A phenylalanine on a strand of the target, followed directly by a run of acidic residues, is the most distinctive feature of this site, placing an aromatic ring right beside negative charge. The target is a VOC domain-containing protein from Coriobacteriaceae, and the binder is a nanobody of 114 residues. Every structure here is computed and every binding outcome is inferred from those structures, with nothing measured.

Target sequence: MQLSYAHTGIPITHQLGGMRYAPPMKLWISDPTISPDGIEYLYFEEGSPAPSMMKTHTHVALSTDDLDEAAAWCDEVVLGPFEDEPLPGMKQDVLFARKDDLLIEFCCSQ

Starting nanobody: QVQLVESGGGLVQAGGSLRLSCAASGSKIRYLIMGWYRQAPGKQRELVAAINTDGDINYADSVKGRFTLSRDNAKNTVYLQMNSLKPEDTAVYYCNVLALRDYWGQGTQVTVSS

Predicted complex (target, then binder):
Amino acid sequence: MQLSYAHTGIPITHQLGGMRYAPPMKLWISDPTISPDGIEYLYFEEGSPAPSMMKTHTHVALSTDDLDEAAAWCDEVVLGPFEDEPLPGMKQDVLFARKDDLLIEFCCSQ
Amino acid sequence: QVQLVESGGGLVQAGGSLRLSCAASGSKIRYLIMGWYRQAPGKQRELVAAINTDGDINYADSVKGRFTLSRDNAKNTVYLQMNSLKPEDTAVYYCNVLALRDYWGQGTQVTVSS
């Protein structure tokens, strides 16, 4: 399994300009590639169905070539796998998992 | 890759009941946010009920008290028990994984006659 750092994500309590909206999760997401700090900010609206760990923990996002092996390296799957397309045509499979107290997002290009 | 197969739709008289099933494969639903949506002719698709990984369930106001969502992790299946059905519940019902993007199956038709 190959792992490489992608970004850090931090849940916040308010919307920022330029965020995209993910209606199923009632979630606003910033683009870490254009943030001056390189951070992905997440704002979960009231009533979001996202797991509580995603709403309360900073996460590290890692790219992987083997999503199943990445998940097995962790203690428990938190959410996933599901498909994400952060940029048009850039489809990936995503999985959030917990390793000790750390929330990790794994991304695997399709 | 998750695959979802909806079943259990049909024609029923008002006041009757139906139970919809969504059998999943390729992923464990225990780690997914699963939901039922519906779309009536000429209307926007709306969320009916969803269950998250913590087991919390949310219902649309129009179905509270009449519909019950449940999950069987061993069978990798979610169910929507629909009681006290009304003609207004007539729609195509879709099972879906609530994620950052839309993902839809073929759906199952529910028709409630007066």
């Amino acid at each position: 399994m190959q792992l490489s750092y992608a970004h850090t994500g931090i849940p916040i309590t308010h919307q920022l300009g330029g965020m995209r909206y993910a209606p199923p999760m009632k979630l606003w997401i910033s683009d870490p590639t254009i943030s001056p700090d390189g951070i992905e900010y997440l704002y979960f609206e009231e009533g979001s169905p996202a797991p509580s760990m995603m709403k309360t923990h900073t996460h590290v996002a890692l790219s992987t070539d083997d999503l199943d092996e990445a998940a097995a390296w962790c203690d428990e799957v938190v959410l996933g796998p599901f498909e994400d397309e952060p940029l048009p045509g850039m489809k990936q499979d995503v999985l959030f998992a917990r390793k000790d107290d750390l929330l990790i997002e794994f991304c695997c290009s399709q | 890759q998750v695959q979802l197969v909806e079943s259990g739709g049909g024609l029923v008289q008002a006041g009757g009941s139906l139970r919809l099933s969504c059998a999943a494969s390729g992923s464990k639903i225990r780690y997914l946010i699963m939901g039922w949506y519906r779309q009536a002719p000429g209307k926007q698709r709306e969320l009916v009920a969803a269950i998250n990984t913590d087991g919390d369930i949310n219902y649309a106001d129009s179905v509270k008290g009449r519909f019950t969502l449940s999950r069987d992790n061993a069978k990798n299946t979610v169910y929507l028990q629909m009681n006290s059905l009304k003609p207004e519940d007539t729609a195509v019902y879709y099972c879906n994984v609530l994620a950052l993007r839309d993902y839809w199956g073929q759906g199952t038709q529910v028709t409630v006659s007066s």

Residues are numbered sequentially along each chain, without an antibody numbering scheme. Each design makes one replacement in the parent sequence, the best nanobody so far, and is compared with it.

We begin with L100F in CDR3, where the leucine lies against target Ala22, Met25, Ile29, Phe82 and Asp84. As a result of L100F, predicted affinity is neither gained nor lost, and the parent sequence stands. The ring reaches target Leu27 and Phe96 but gives up Ala22 and Met25, perhaps an even trade.

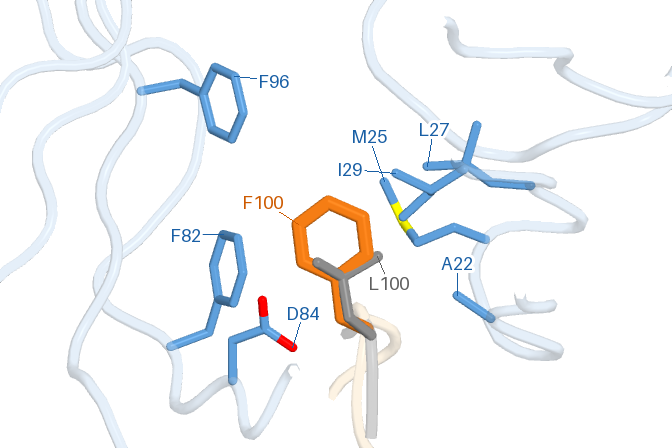
L100F near target Leu27, Phe82 and Phe96, with the old side chain gray, the new one orange and target residues blue. These views use one predicted model apiece and draw its polar contacts as dashes; only those that persist from model to model count as bonds in the text.

Y31H changes a CDR1 tyrosine that rests on target Val77 and shares a backbone hydrogen bond with target Gly80. It would seem that Y31H leaves predicted affinity higher, so it enters the parent sequence. Histidine keeps both interactions, while binder Leu98, Asp102 and Tyr103 gain packing against target Pro49, Pro24 and Glu83, respectively. The smaller ring may let the nanobody settle more closely.

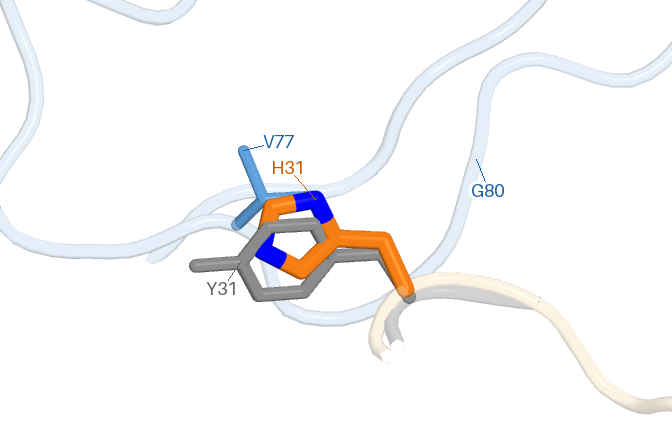
Y31H beside target Val77 and Gly80.

Y103G removes a CDR3 tyrosine that packs against target Glu83 and hydrogen-bonds to its backbone and side chain. The computed effect on binding is unfavorable. Glycine makes no lasting contact, binder Leu100 leaves target Phe82, and binder Arg101 loses its salt bridges to target Glu83 and Glu85. Glycine's flexibility may loosen the whole loop.

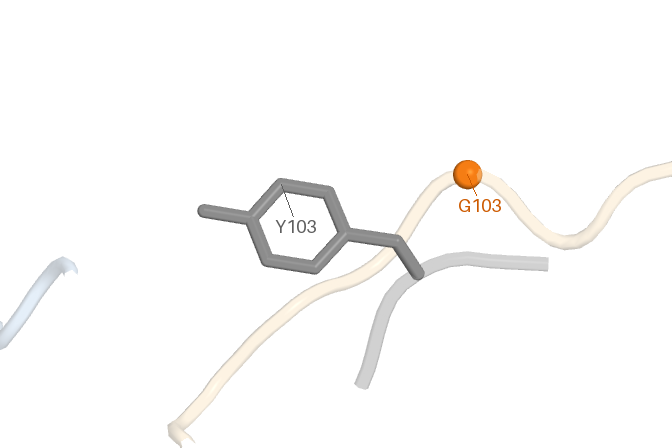
Y103G, with the old binder laid onto the new pose and no target residue near enough to draw.

T53Q replaces a CDR2 threonine that hydrogen-bonds to the backbone of target Val78. The variant is predicted to bind far worse. The model finds no reliable placement for the nanobody, so we can only suspect that glutamine is too long to fit beside this strand.

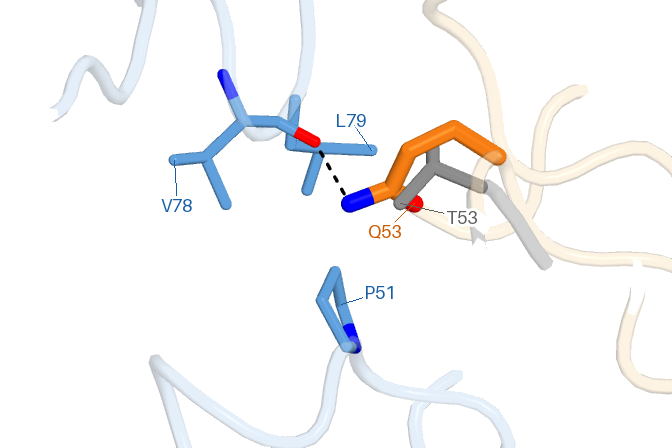
T53Q with target Pro51, Val78 and Leu79.

R101S changes the CDR3 arginine that pairs with target Glu83 and Glu85 while lying near the like charge of target Lys91. Modelled in complex with the target, the variant is seemingly a weaker binder. Serine only grazes Glu83, and binder Asp102 leaves target Pro24. The salt bridges probably outweigh any repulsion from the lysine.

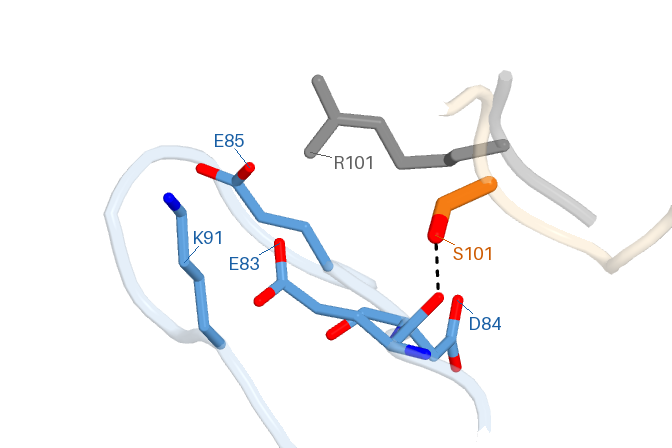
R101S among target Glu83, Glu85 and Lys91.

L32M alters a CDR1 leucine that sits against target Gly80. As a result of L32M, predicted affinity is lost. Methionine merely brushes target Leu79 and Pro81, and binder Tyr103 stops packing against target Glu83. A branched leucine may cover the backbone at glycine better than a flexible chain does.

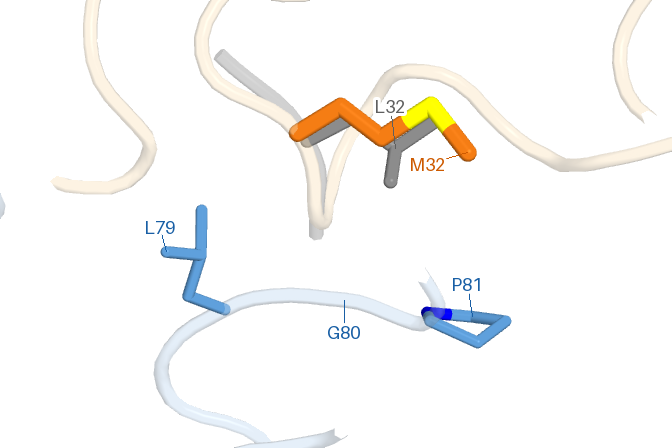
L32M beside target Leu79, Gly80 and Pro81.

L32F puts an aromatic ring in place of the same leucine on target Gly80. It would seem that L32F leaves computed affinity much lower. No dependable binding arrangement emerges. Together with methionine, this suggests that the position needs leucine's shape as well as its hydrophobicity.

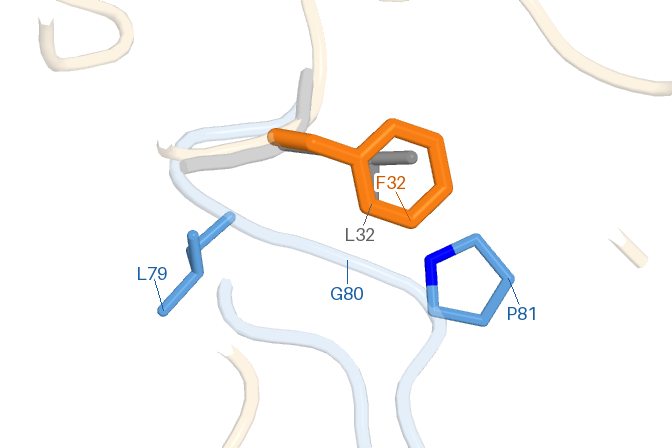
L32F with target Leu79, Gly80 and Pro81.

N52H replaces a CDR2 asparagine that hydrogen-bonds to the backbone of target Pro49. When its effect on binding is computed, the call is unfavorable. Histidine only skims Pro49, binder Asp54 loses its hydrogen bond to the backbone of target Ser52, and binder Arg101 and Tyr103 lose packing. The ring may be too bulky to take the amide's place against this loop.

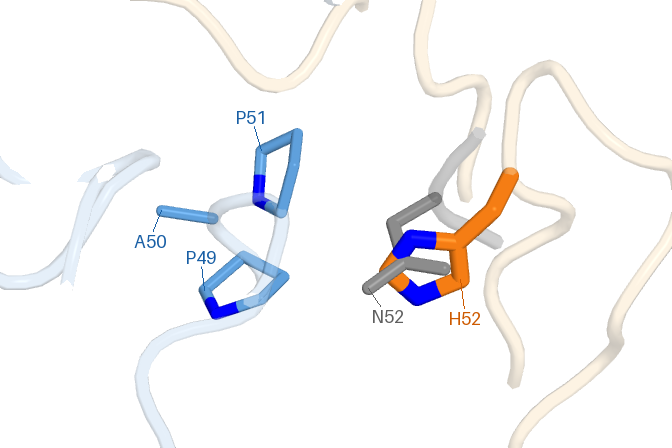
N52H beside target Pro49, Ala50 and Pro51.

T53F exchanges the threonine bonded to the backbone of target Val78 for a phenylalanine. By prediction, the variant binds far worse. Its position on the target is too uncertain for us to read contacts, though added bulk and the missing hydroxyl are plausible causes.

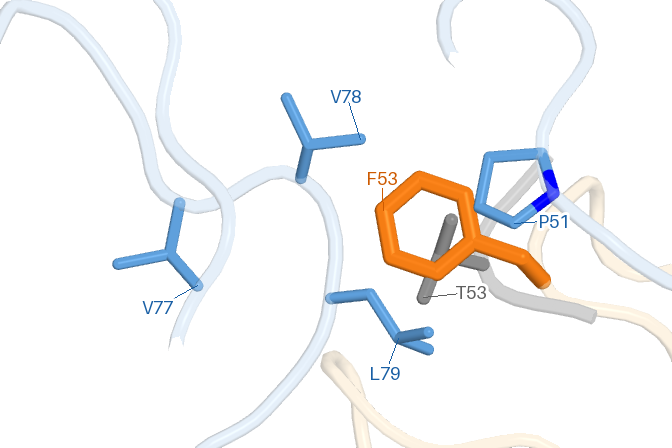
T53F with target Pro51, Val77, Val78 and Leu79.

T53M offers a flexible, nonpolar chain at that same contact with target Val78. In the modelled complex, the variant is seemingly a much weaker binder. Again no trustworthy placement appears, which suggests that flexibility does not make up for extra length here.

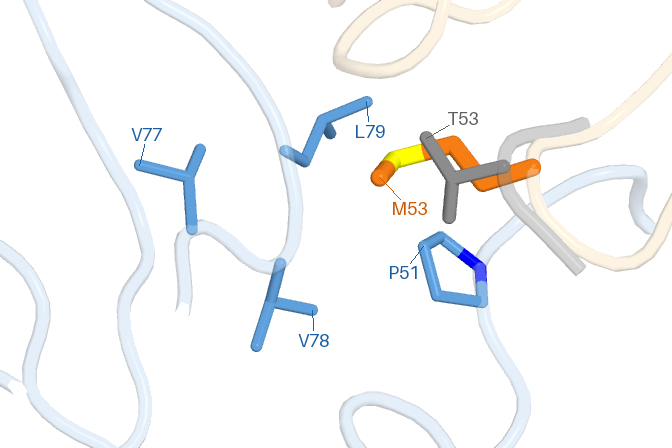
T53M with target Pro51, Val77, Val78 and Leu79.

T53L puts a branched hydrocarbon where threonine meets the backbone of target Val78. As a result, a great deal of predicted affinity is lost. Leucine does pack against target Pro51 and Leu79, and binder Ser27 reaches target Pro81. However, binder Asn52 and Asp54 lose their hydrogen bonds to the target backbone, and binder Tyr103 loses packing. A larger residue here apparently displaces the polar contacts of CDR2.

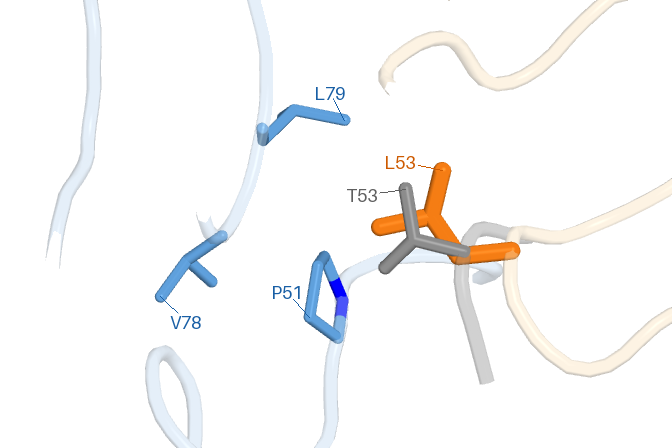
T53L beside target Pro51, Val78 and Leu79.

L98K introduces a charge into CDR3, where leucine touches target Pro24 and Pro49. It would seem that L98K leaves predicted affinity higher, and it joins Y31H in the parent sequence. Lysine keeps only Pro24, binder Asn52 loses its hydrogen bond to target Pro49, and binder Arg101 parts from target Glu85. These contacts do not explain the gain, although a positive charge may suit a site with several acidic residues.

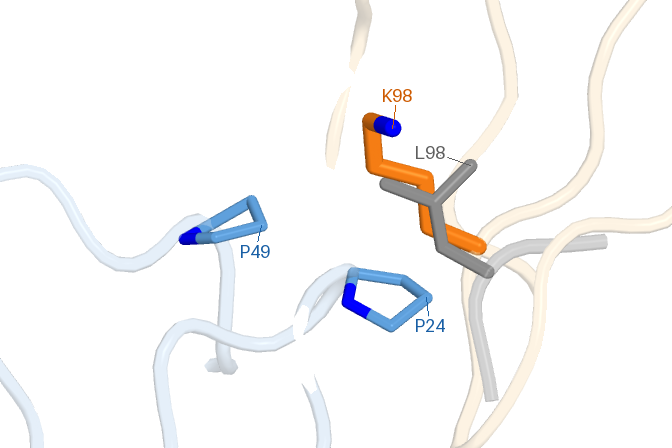
L98K near target Pro24 and Pro49.

L100F now returns in this new parent sequence, whose leucine touches target Ala22, Phe82 and Asp84. The computed call on binding is favorable, and the replacement is carried forward. Phenylalanine keeps Phe82 and Asp84 and trades Ala22 for target Leu27 and Phe96, while binder Ser27 gains packing and a hydrogen bond at target Pro81. The ring plausibly suits its aromatic neighbors. Since the same replacement is neutral in the starting nanobody, its value appears to depend on the rest of the sequence.

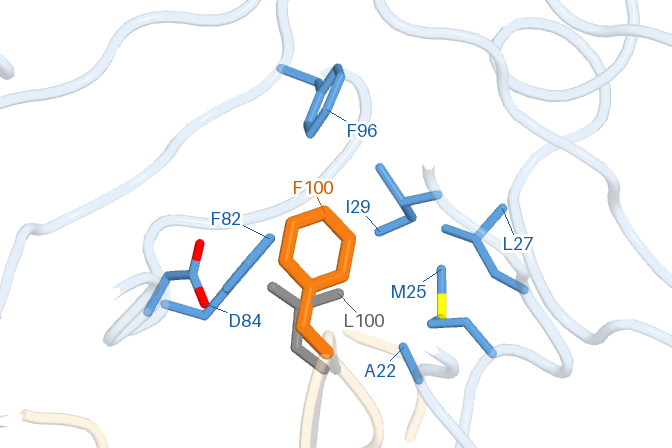
L100F among target Leu27, Phe82, Asp84 and Phe96.

I33L moves the branch point of a CDR1 side chain nestled against target Met25, Pro49 and Leu79. The variant is predicted to bind about equally, so isoleucine stays. Leucine touches the same residues, and binder Phe100 adds target Ile29. This hydrophobic patch seems to accept either isomer.

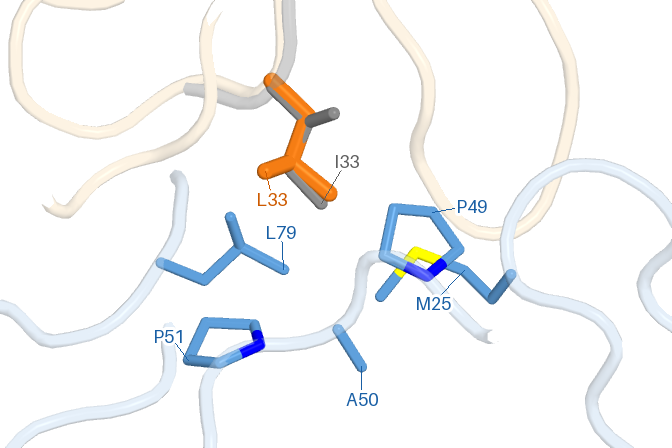
I33L among target Met25, Pro49 and Leu79.

T53A shortens the CDR2 threonine, which in this parent sequence only brushes target Pro51, Val78 and Leu79. Modelled with the target, the variant is seemingly a weaker binder. Alanine retains just a glancing contact with Leu79. With larger and smaller residues both falling short, we infer that threonine's size, and perhaps its hydroxyl, fits this spot.

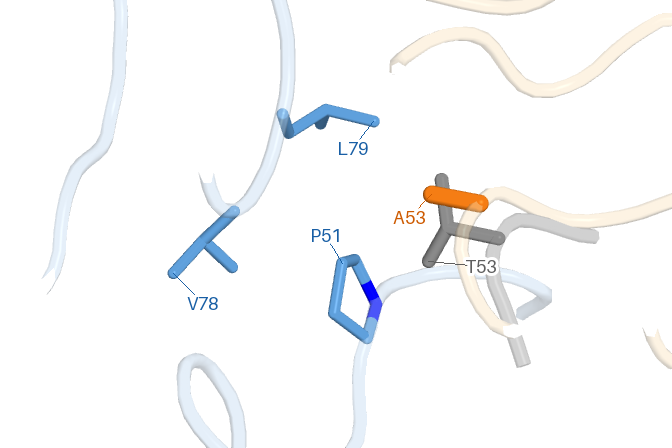
T53A beside target Pro51, Val78 and Leu79.

F100Y adds a hydroxyl to the ring that lies against target Leu27, Phe82, Asp84 and Phe96. As a result, predicted affinity is neither gained nor lost, and phenylalanine stays. Tyrosine gives up Phe96 but picks up target Ala22 and Ile29, so the pocket probably has room for either ring.

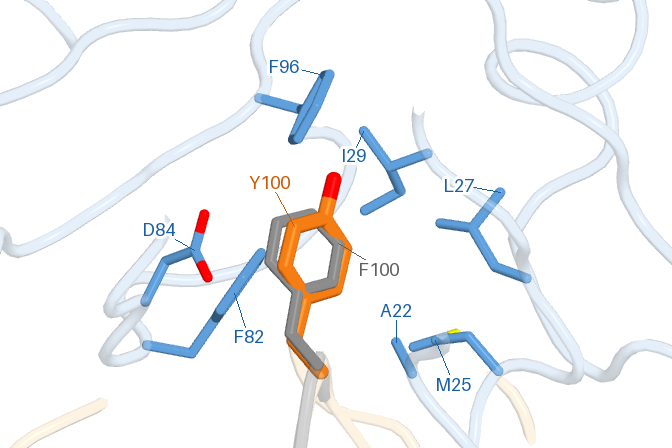
F100Y among target Ala22, Leu27, Ile29, Phe82 and Phe96.

H31G removes the side chain that rests on target Val77, at the position whose backbone bonds to target Gly80. It would seem that H31G leaves predicted affinity far lower. The backbone hydrogen bond survives but the Val77 packing goes, and binder Phe100 shifts from target Phe96 toward Ala22, Met25 and Ile29. A side chain here likely both covers the valine and steadies CDR1.

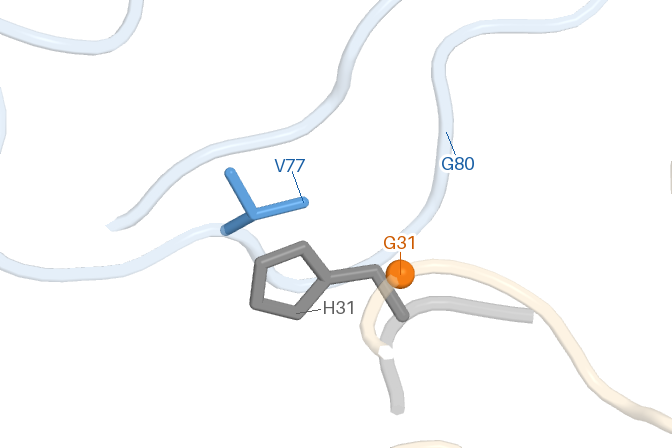
H31G beside target Val77 and Gly80.

Y103K replaces the tyrosine that packs against target Glu83 and hydrogen-bonds to its backbone. The computed effect on binding is neutral, and tyrosine stays. Lysine forms no persistent contact, so the contacts do not explain the tolerance. Attraction to the acidic stretch may compensate, or lysine may preserve a loop shape that glycine cannot, although the two are tested in different parent sequences.

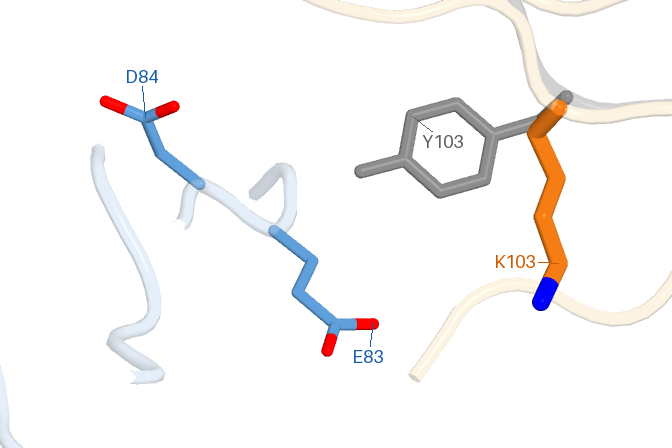
Y103K near target Glu83 and Asp84.

The best design overall carries Y31H, L98K and L100F. It is predicted to bind far better than the starting nanobody, and its interface is modelled with confidence.

Final nanobody: QVQLVESGGGLVQAGGSLRLSCAASGSKIRHLIMGWYRQAPGKQRELVAAINTDGDINYADSVKGRFTLSRDNAKNTVYLQMNSLKPEDTAVYYCNVKAFRDYWGQGTQVTVSS

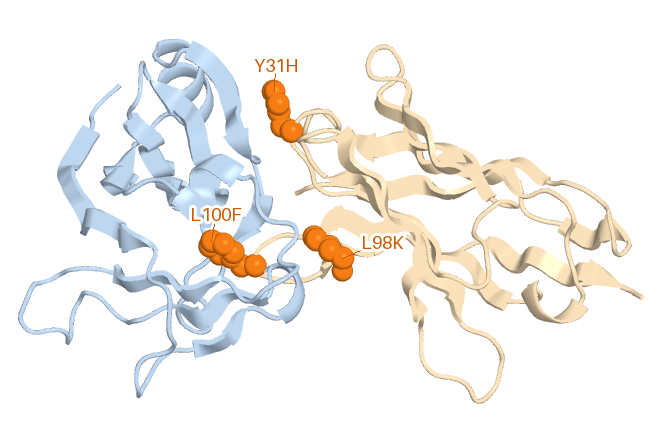
The whole final complex, with the target pale blue, the binder pale orange and the side chains changed by Y31H, L98K and L100F as orange spheres.

The predictions favor a binder that follows the target from Val77 to Asp84, combining hydrogen bonds to its backbone with hydrophobic packing. In CDR1, position 31 needs a side chain over target Val77, with histidine preferred to tyrosine, and position 33 takes isoleucine or leucine against target Met25, Pro49 and Leu79. In CDR3, once His31 and Lys98 are present, position 100 favors phenylalanine or tyrosine beside target Leu27 and Phe82. Lysine is preferred to leucine at binder position 98, and position 103 accepts tyrosine or lysine. Binder Ser27, Ala99 and Asp102 complete the interface at target Pro81, Phe82 and Pro24, respectively, though their preferences are untested.

The predictions also favor keeping binder Leu32, Asn52, Thr53 and Arg101, even though none is a principal contact in the final model. They argue against glycine at binder positions 31 and 103, methionine or especially phenylalanine at 32, and, most consistently, side chains larger than threonine at 53.